A methionine, with its flexible, sulfur-bearing side chain, sits on one helix of the target, an HTH cro/C1-type domain-containing protein from Bacillales. The binder is a nanobody with three variable loops, CDR1 to CDR3, and residues are numbered sequentially along each chain.

Target sequence: MRKEVTFPKLRGAIASMGISQKGLVSLMEEKGLVITPSSLSNKINGERDFKRTEMQVISEILGESPVDLFFNVEYTNCVLKEMKSKTA

Starting nanobody: QVQLQESGGGLVQAGGSLRLSCAASGRTLPFNLMGWYRQAPGKERELVATIRLGGSANYADSVRGRFTIARDNAKNTVYLQMNSLNPEDTAVYYCNALLVGGDRDKPRFYWGQGTQVTVSS

Here is the predicted structure of the unmutated complex.
């Protein structure tokens, strides 16, 4: 669209599972990870970073790999994001 | 109500194979996600594999390439084919299912009672 959408695969997986973000928070708490709905929203919107444990738990809930949910587009368009960090 | 019942566990030699099954009863609609977790003595329960209603599967790194998950939505049953087993795969394997709840915003997990898998060296 006209504005770049953050984490499009993650958003699609949440939607296709039929879970609201509040529902996702509830399932994350069931897996032992406490997060508020506003914090989750900020992370999905790219305003805050996901922790590795959050990515793992979300991936388990959604049944998809963390690479596909959090890094898929960047990996396919750029070989390695960290290698793009101006080291040559 | 909803119950998950595992079967197919047992004792097997290293390098061998087992196939686990888990049948859901008490509900005819398919689950949004089904899968397997395992817990070895003294360790936390860990994800092994999951499969979405549409068939997309996800695997823990430790089992990728050796285990295959499949589901039969008509029977509300999930299977785990475990090949090239090694002693570190010894654990109680738990069936798990996620129900988003249809007409509610209260998604929840359901768990089976577990089935023992023991891999001897």
């Amino acid at each position: 669209m006209r504005k770049e959408v953050t984490f499009p695969k993650l958003r699609g997986a949440i939607a296709s599972m039929g879970i609201s973000q509040k529902g996702l928070v509830s399932l994350m708490e069931e897996k032992g990870l406490v997060i508020t709905p506003s914090s989750l929203s900020n992370k999905i919107n790219g305003e805050r970073d996901f922790k590795r444990t959050e990515m793992q738990v979300i991936s388990e809930i959604l049944g998809e790999s963390p690479v596909d949910l959090f890094f898929n587009v960047e990996y396919t368009n750029c070989v390695l994001k960290e290698m793009k960090s101006k080291t040559a | 109500q909803v119950q998950l019942q595992e079967s197919g566990g047992g004792l097997v030699q290293a390098g061998g194979s087992l196939r686990l099954s888990c049948a859901a009863s008490g509900r005819t609609l398919p689950f949004n996600l089904m899968g397997w977790y395992r817990q070895a003595p003294g360790k936390e329960r860990e994800l092994v594999a999951t499969i979405r209603l549409g068939g997309s599967a996800n695997y823990a790194d430790s089992v990728r390439g050796r285990f295959t998950i499949a589901r039969d939505n008509a029977k509300n049953t999930v299977y785990l084919q475990m090949n090239s087993l090694n002693p570190e795969d010894t654990a109680v394997y738990y069936c798990n299912a996620l129900l988003v709840g249809g007409d509610r915003d209260k998604p929840r997990f359901y768990w089976g009672q577990g089935t023992q898998v023991t891999v001897s060296s």

Each round mutates the parent sequence, meaning the best design so far. All structures and outcomes are computed, and none has been measured in a laboratory.

## Round 1: All three loops

L33F+S56A+L98F+P107L is predicted to impair binding. The mutations add nonpolar surface, but neither the starting nanobody nor this variant can be placed reliably on the target, so contacts offer no explanation.

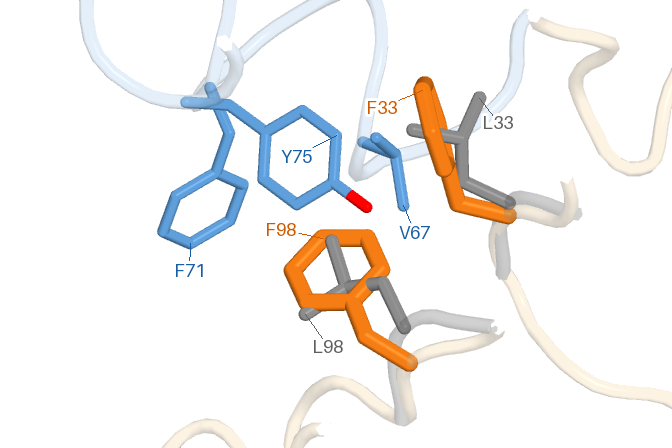
L98F and L33F near target Val67, Phe71 and Tyr75, parent overlaid on the variant's pose, with old side chains gray, new ones orange and target residues blue. Dashes in these pictures mark polar contacts in a single prediction; only those that persist from model to model count as bonds in the text.

## Round 2: Position 100

Predicted affinity falls with V100Y, which exchanges a compact CDR3 valine for a large aromatic residue. The binding mode remains uncertain.

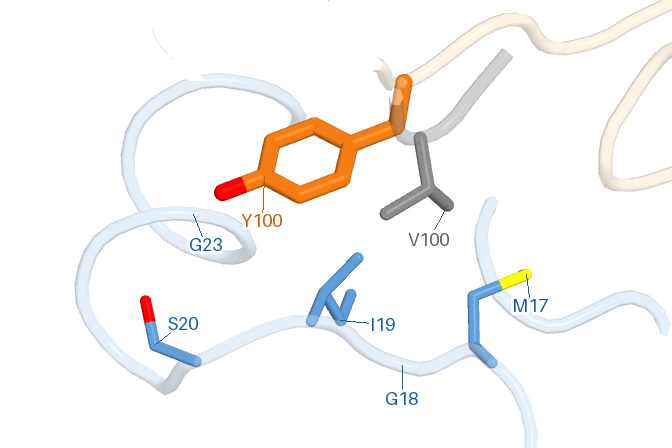
V100Y with target Met17, Ile19 and Ser20.

## Round 3: Positions 50 and 109

The T50Y+F109R variant is expected to be a weaker binder. CDR2 gains a ring and CDR3 trades one for a positive charge, without a dependable pose emerging.

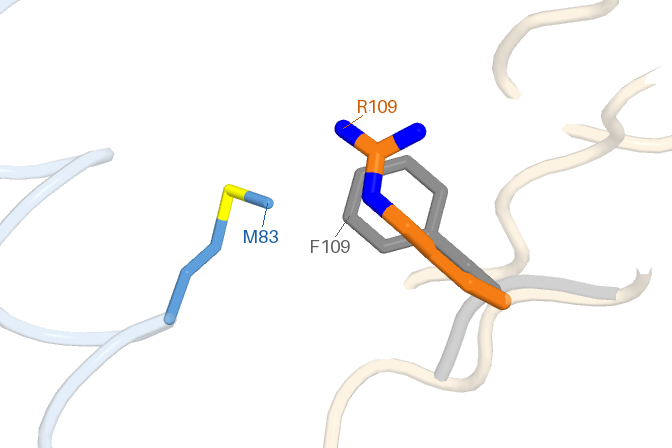
F109R near target Met83, parent overlaid on the variant's pose.

## Round 4: Positions 50 and 52

T50N+R52F is predicted to be harmful. In CDR2, an amide replaces a hydroxyl and a phenyl ring replaces a charge, leaving the placement unresolved.

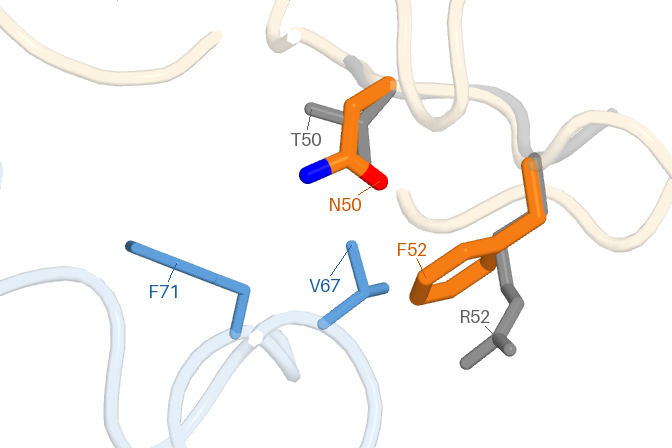
R52F and T50N near target Val67 and Phe71, parent overlaid.

## Round 5: CDR2 and CDR3

With A57Q+N58D+L98F+R108T, predicted affinity falls. Both loops shift toward negative charge, but no trustworthy interface shows whether that matters.

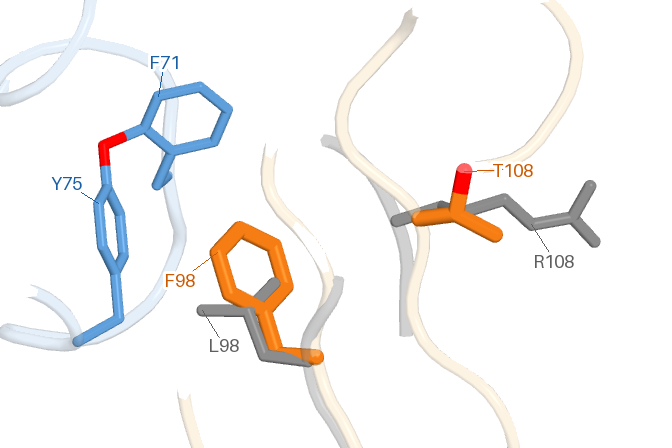
L98F and R108T near target Phe71 and Tyr75, parent overlaid.

## Round 6: Nonpolar residues in CDR2

T50L+R52M is predicted to impair binding. Two polar side chains become hydrophobic, and the nanobody still lacks a clear position.

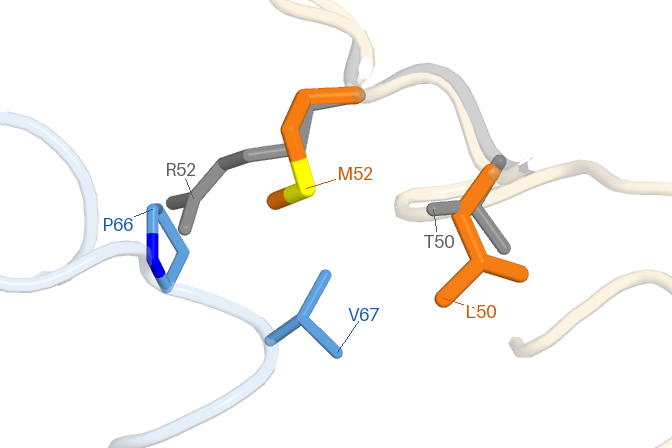
R52M and T50L near target Pro66 and Val67, parent overlaid.

## Round 7: Positions 32 and 107

N32Y+P107L is expected to give a weaker binder. It adds a ring to CDR1 and removes a backbone constraint from CDR3, with contacts too uncertain to interpret.

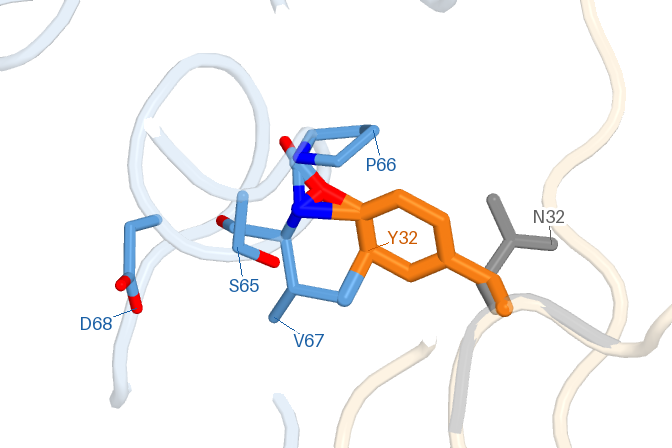
N32Y near target Ser65, Pro66, Val67 and Asp68, parent overlaid.

## Round 8: Position 58

N58D alone is predicted to be harmful. This CDR2 mutation adds negative charge with little change in shape, suggesting an electrostatic cost that no reliable pose can confirm.

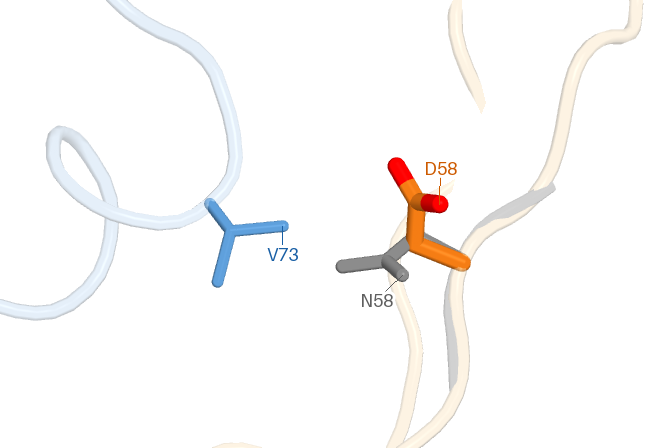
N58D near target Val73, parent overlaid.

## Round 9: Aliphatic and aromatic residues

Predicted affinity falls with N32M+R52I+L98W+V100Y. Hydrophobic and aromatic residues spread over the three loops do not define a binding mode, and the starting nanobody remains the parent sequence.

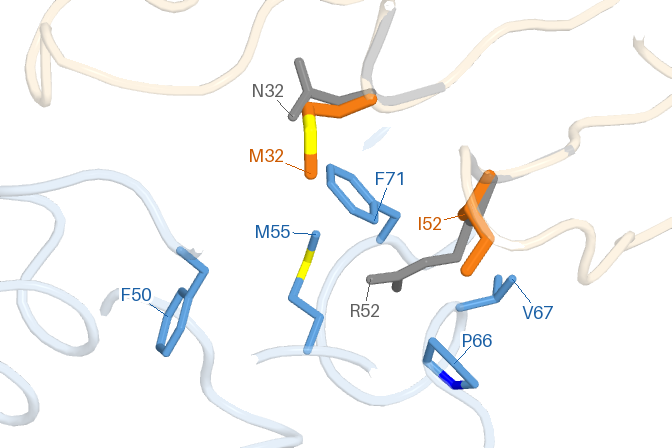
R52I and N32M near target Phe50, Met55 and Phe71, parent overlaid.

## Round 10: Positions 98 and 109

L98F+F109L is predicted to impair binding. Two CDR3 side chains swap places, and the pose stays doubtful. All three variants carrying Phe98 fare worse, although none isolates it.

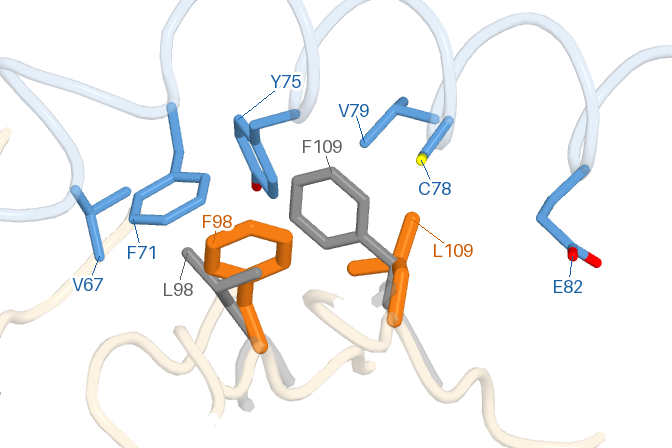
F109L and L98F near target Phe71, Tyr75 and Val79, parent overlaid.

## Round 11: Position 54

With G54D, predicted affinity rises sharply, and the variant becomes the parent sequence. The nanobody now has a well-defined position on the target, yet its new Asp54 in CDR2 makes no consistent contact there, so direct interactions do not explain the gain. Replacing glycine may restrict the loop's shape, or the added charge may favor one orientation.

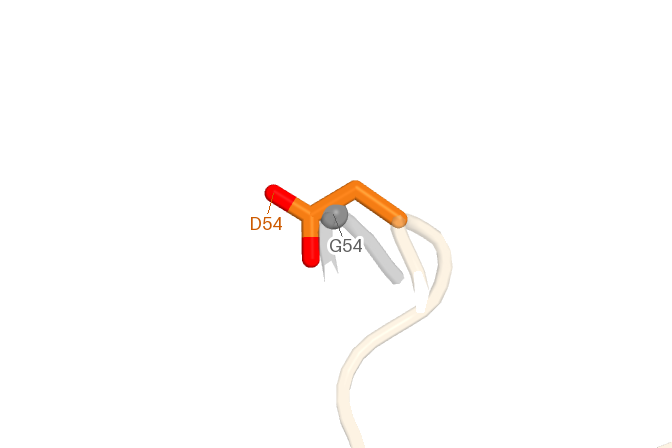
G54D, with no target residue close enough to draw.

## Round 12: A leucine isomer

L98I is predicted to be harmless, with no clear benefit, and is not kept. Leu98 in CDR3 rests against target Met17 and Leu27. Isoleucine retains both and also reaches target Ile61, while binder Asn32 gains a hydrogen bond to the backbone of target Met17. This hydrophobic patch seems to accept either isomer, and extra contacts need not mean a better design.

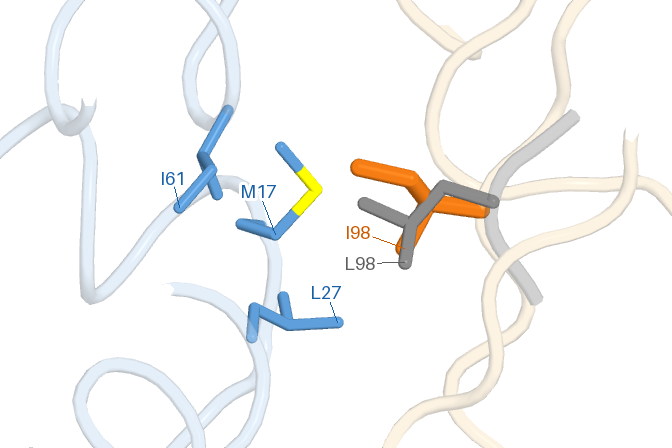
L98I with target Met17, Leu27 and Ile61.

## Round 13: Position 107

P107M is predicted to be very harmful. In the parent sequence, Pro107 of CDR3 lies against target Ile19, Gly23 and Leu27; with methionine, the nanobody can no longer be placed reliably. Proline probably both shapes the loop and fits closely over the helix where glycine leaves room, two roles a long, flexible chain would fill poorly.

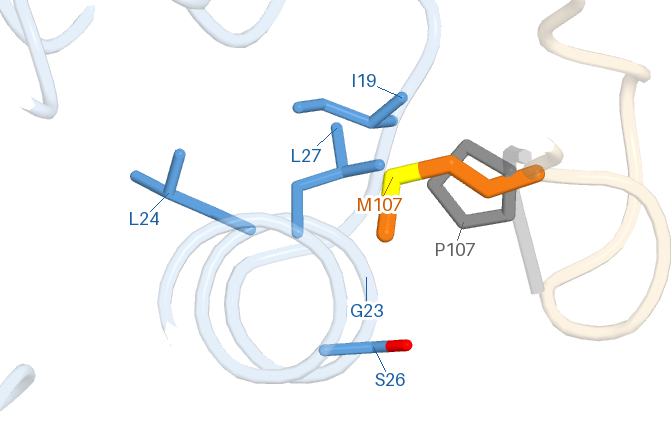
P107M overlaid on the parent's pose, near target Ile19, Gly23 and Leu27.

## Round 14: Acids and aromatics

Predicted affinity falls steeply with N58E+R104Y+D105W+F109E, and the defined pose is lost. All four original residues touch the target. Binder Asn58 meets target Glu64, while binder Arg104 lies along target Gly18 and Ile19 and hydrogen bonds to Gly18 and Ser20. Binder Asp105 hydrogen bonds to target Ser20 and touches Lys22, and binder Phe109 covers target Leu27, Lys31 and Ile61.

The glutamates would put negative charge beside an acid and on a largely nonpolar patch, and the rings could disrupt the hydrogen bonding. Any of these might contribute.

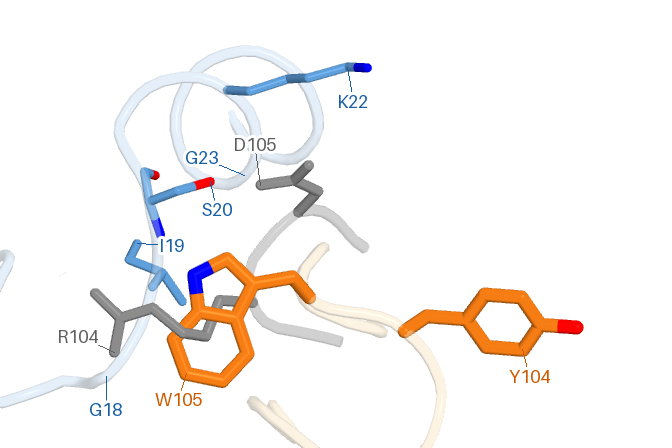
D105W and R104Y overlaid on the parent's pose, near target Gly18, Ser20 and Lys22.

## Round 15: CDR1 and CDR3

The N32M+L98I+L99A+R104P variant is expected to be a much stronger binder, and all four mutations are carried forward. In CDR1, Met32 settles against target Met17, which asparagine only grazes. In CDR3, Ile98 contacts target Leu27 and Ile61 where leucine meets Met17 and Leu27, and position 99 has no persistent contact before or after.

Binder Pro104 gives up arginine's contacts with target Gly18 but still touches Ile19 and keeps both backbone hydrogen bonds to target Ser20. Elsewhere, framework Tyr37 gains a hydrogen bond to target Glu60, and binder Arg52 comes to rest against target Glu64. Better nonpolar packing and a stiffer CDR3 are plausible causes, but no single mutation can be credited, and L98I alone makes little difference.

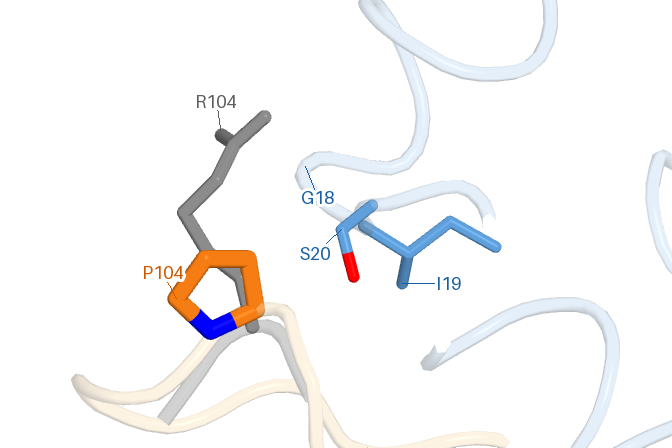
R104P with target Gly18, Ile19 and Ser20.

## Round 16: Position 52

R52Y is predicted to impair binding severely. Arg52 in CDR2 forms a salt bridge with target Glu64, whereas tyrosine lies against target Ser16 and Met17.

The surrounding interface also shifts. Binder Tyr37 exchanges its hydrogen bonds to the target's Lys31 and Glu60 side chains for packing and a backbone hydrogen bond at Glu60, and binder Leu47 replaces Leu33 against target Gly63. The new contacts apparently cannot compensate for the lost charge pair and hydrogen bonds.

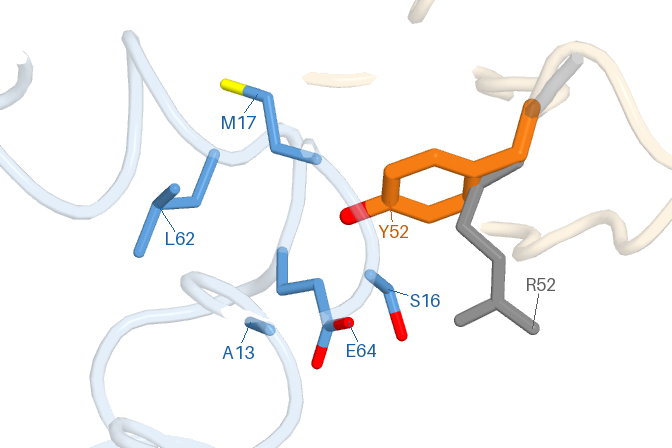
R52Y near target Ser16, Met17 and Glu64, parent overlaid on the variant's pose.

## Round 17: Rearranged charges

T50F+R52G+P104V+D105R is expected to give a far weaker binder, and no dependable pose remains. A bulky ring replaces binder Thr50, which only brushes target Glu60 and Gly63, and glycine removes the salt bridge to target Glu64. In CDR3, valine relaxes the proline constraint beside target Ile19, while arginine replaces the aspartate bonded to target Ser20 and would bring positive charge near target Lys22. These possible costs cannot be separated.

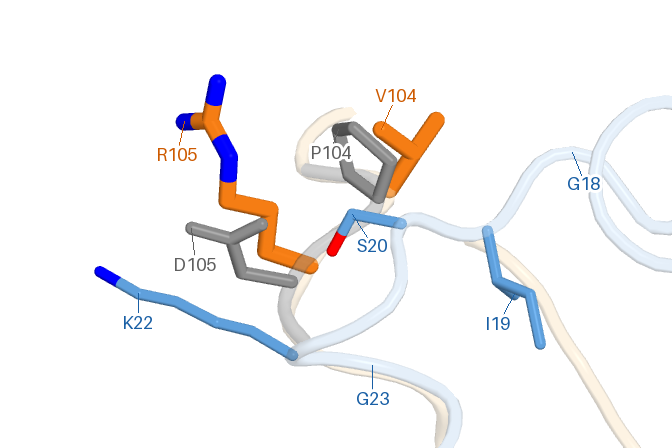
P104V and D105R overlaid on the parent's pose, near target Ile19, Ser20 and Lys22.

## Round 18: One added carbon

With V100I, predicted affinity falls. Both side chains touch target Ile19 from CDR3, so the contacts do not explain the loss. Tyrosine is also unfavorable here in round 2, which may indicate limited room.

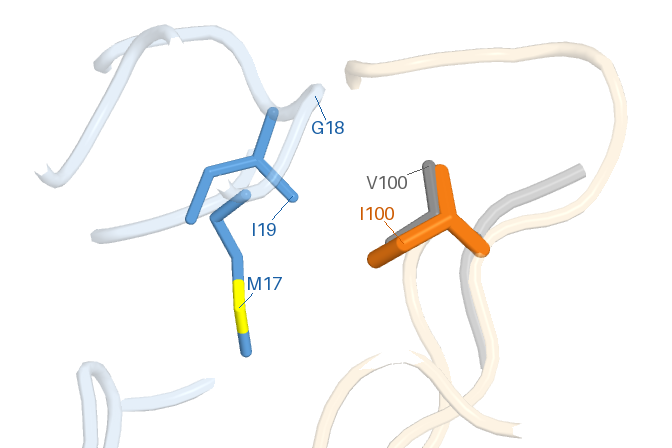
V100I with target Met17, Gly18 and Ile19.

## Round 19: Positions 53 and 56

L53K+S56V is predicted to improve binding, and both CDR2 mutations are kept. Binder Val56 leans on target Glu64, where serine has no lasting contact, while neither leucine nor lysine at position 53 steadily engages the target.

Binder Arg52 adds packing against target Met17 and a hydrogen bond to the backbone of target Leu62. Binder Asn58 takes over from Leu33 against target Gly63, and binder Phe109 loses target Ile61. CDR2 may thus sit more snugly, although either mutation could be responsible.

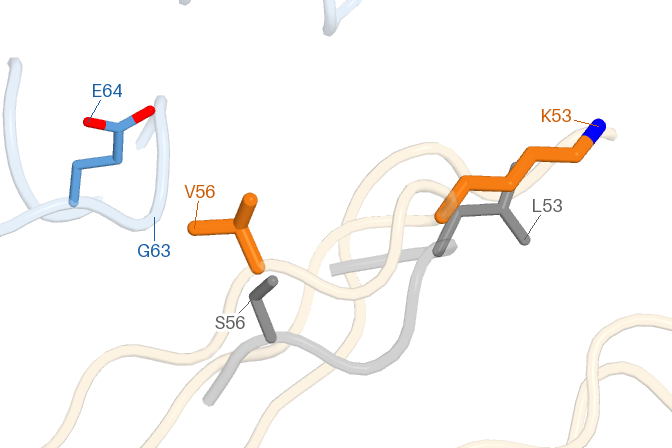
S56V and L53K with target Gly63 and Glu64.

## The resulting design

The best design is that of round 19, which carries N32M+L53K+G54D+S56V+L98I+L99A+R104P. Its interface is modelled with confidence, and it is expected to be a far stronger binder than the starting nanobody.

Final sequence: QVQLQESGGGLVQAGGSLRLSCAASGRTLPFMLMGWYRQAPGKERELVATIRKDGVANYADSVRGRFTIARDNAKNTVYLQMNSLNPEDTAVYYCNAIAVGGDPDKPRFYWGQGTQVTVSS

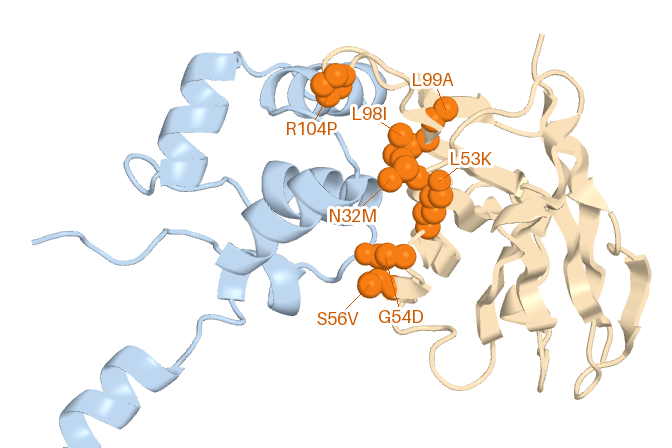
The final complex, with the target pale blue, the binder pale orange and side chains that differ from the start as orange spheres.

## What the target asks of a binder

The predictions favor a closely fitted hydrophobic center. Binder Met32, Leu33 and Ile98 gather around target Met17, with Ile98 also reaching target Leu27 and Ile61; leucine serves about equally at that position. Binder Val100 and Pro107 supply compact side chains against target Ile19, and binder Phe109 lays a ring across target Leu27, Glu30 and Lys31.

Around this center, they favor specific polar partners. Binder Arg52 pairs with target Glu64, flanked by binder Val56 and Asn58. The binder's Pro104 backbone and Asp105 side chain hydrogen bond to target Ser20, and framework Tyr37 does so to target Lys31 and Glu60. Aspartate is strongly preferred to glycine at binder position 54, despite lacking a consistent contact.

The changes to avoid, on these predictions, are exchanging binder Arg52 for an aromatic residue, replacing Pro107 with a long flexible chain, and enlarging Val100. Charged residues at binder position 109 and bulky ones at 105 also look unfavorable, though they appear only alongside other mutations.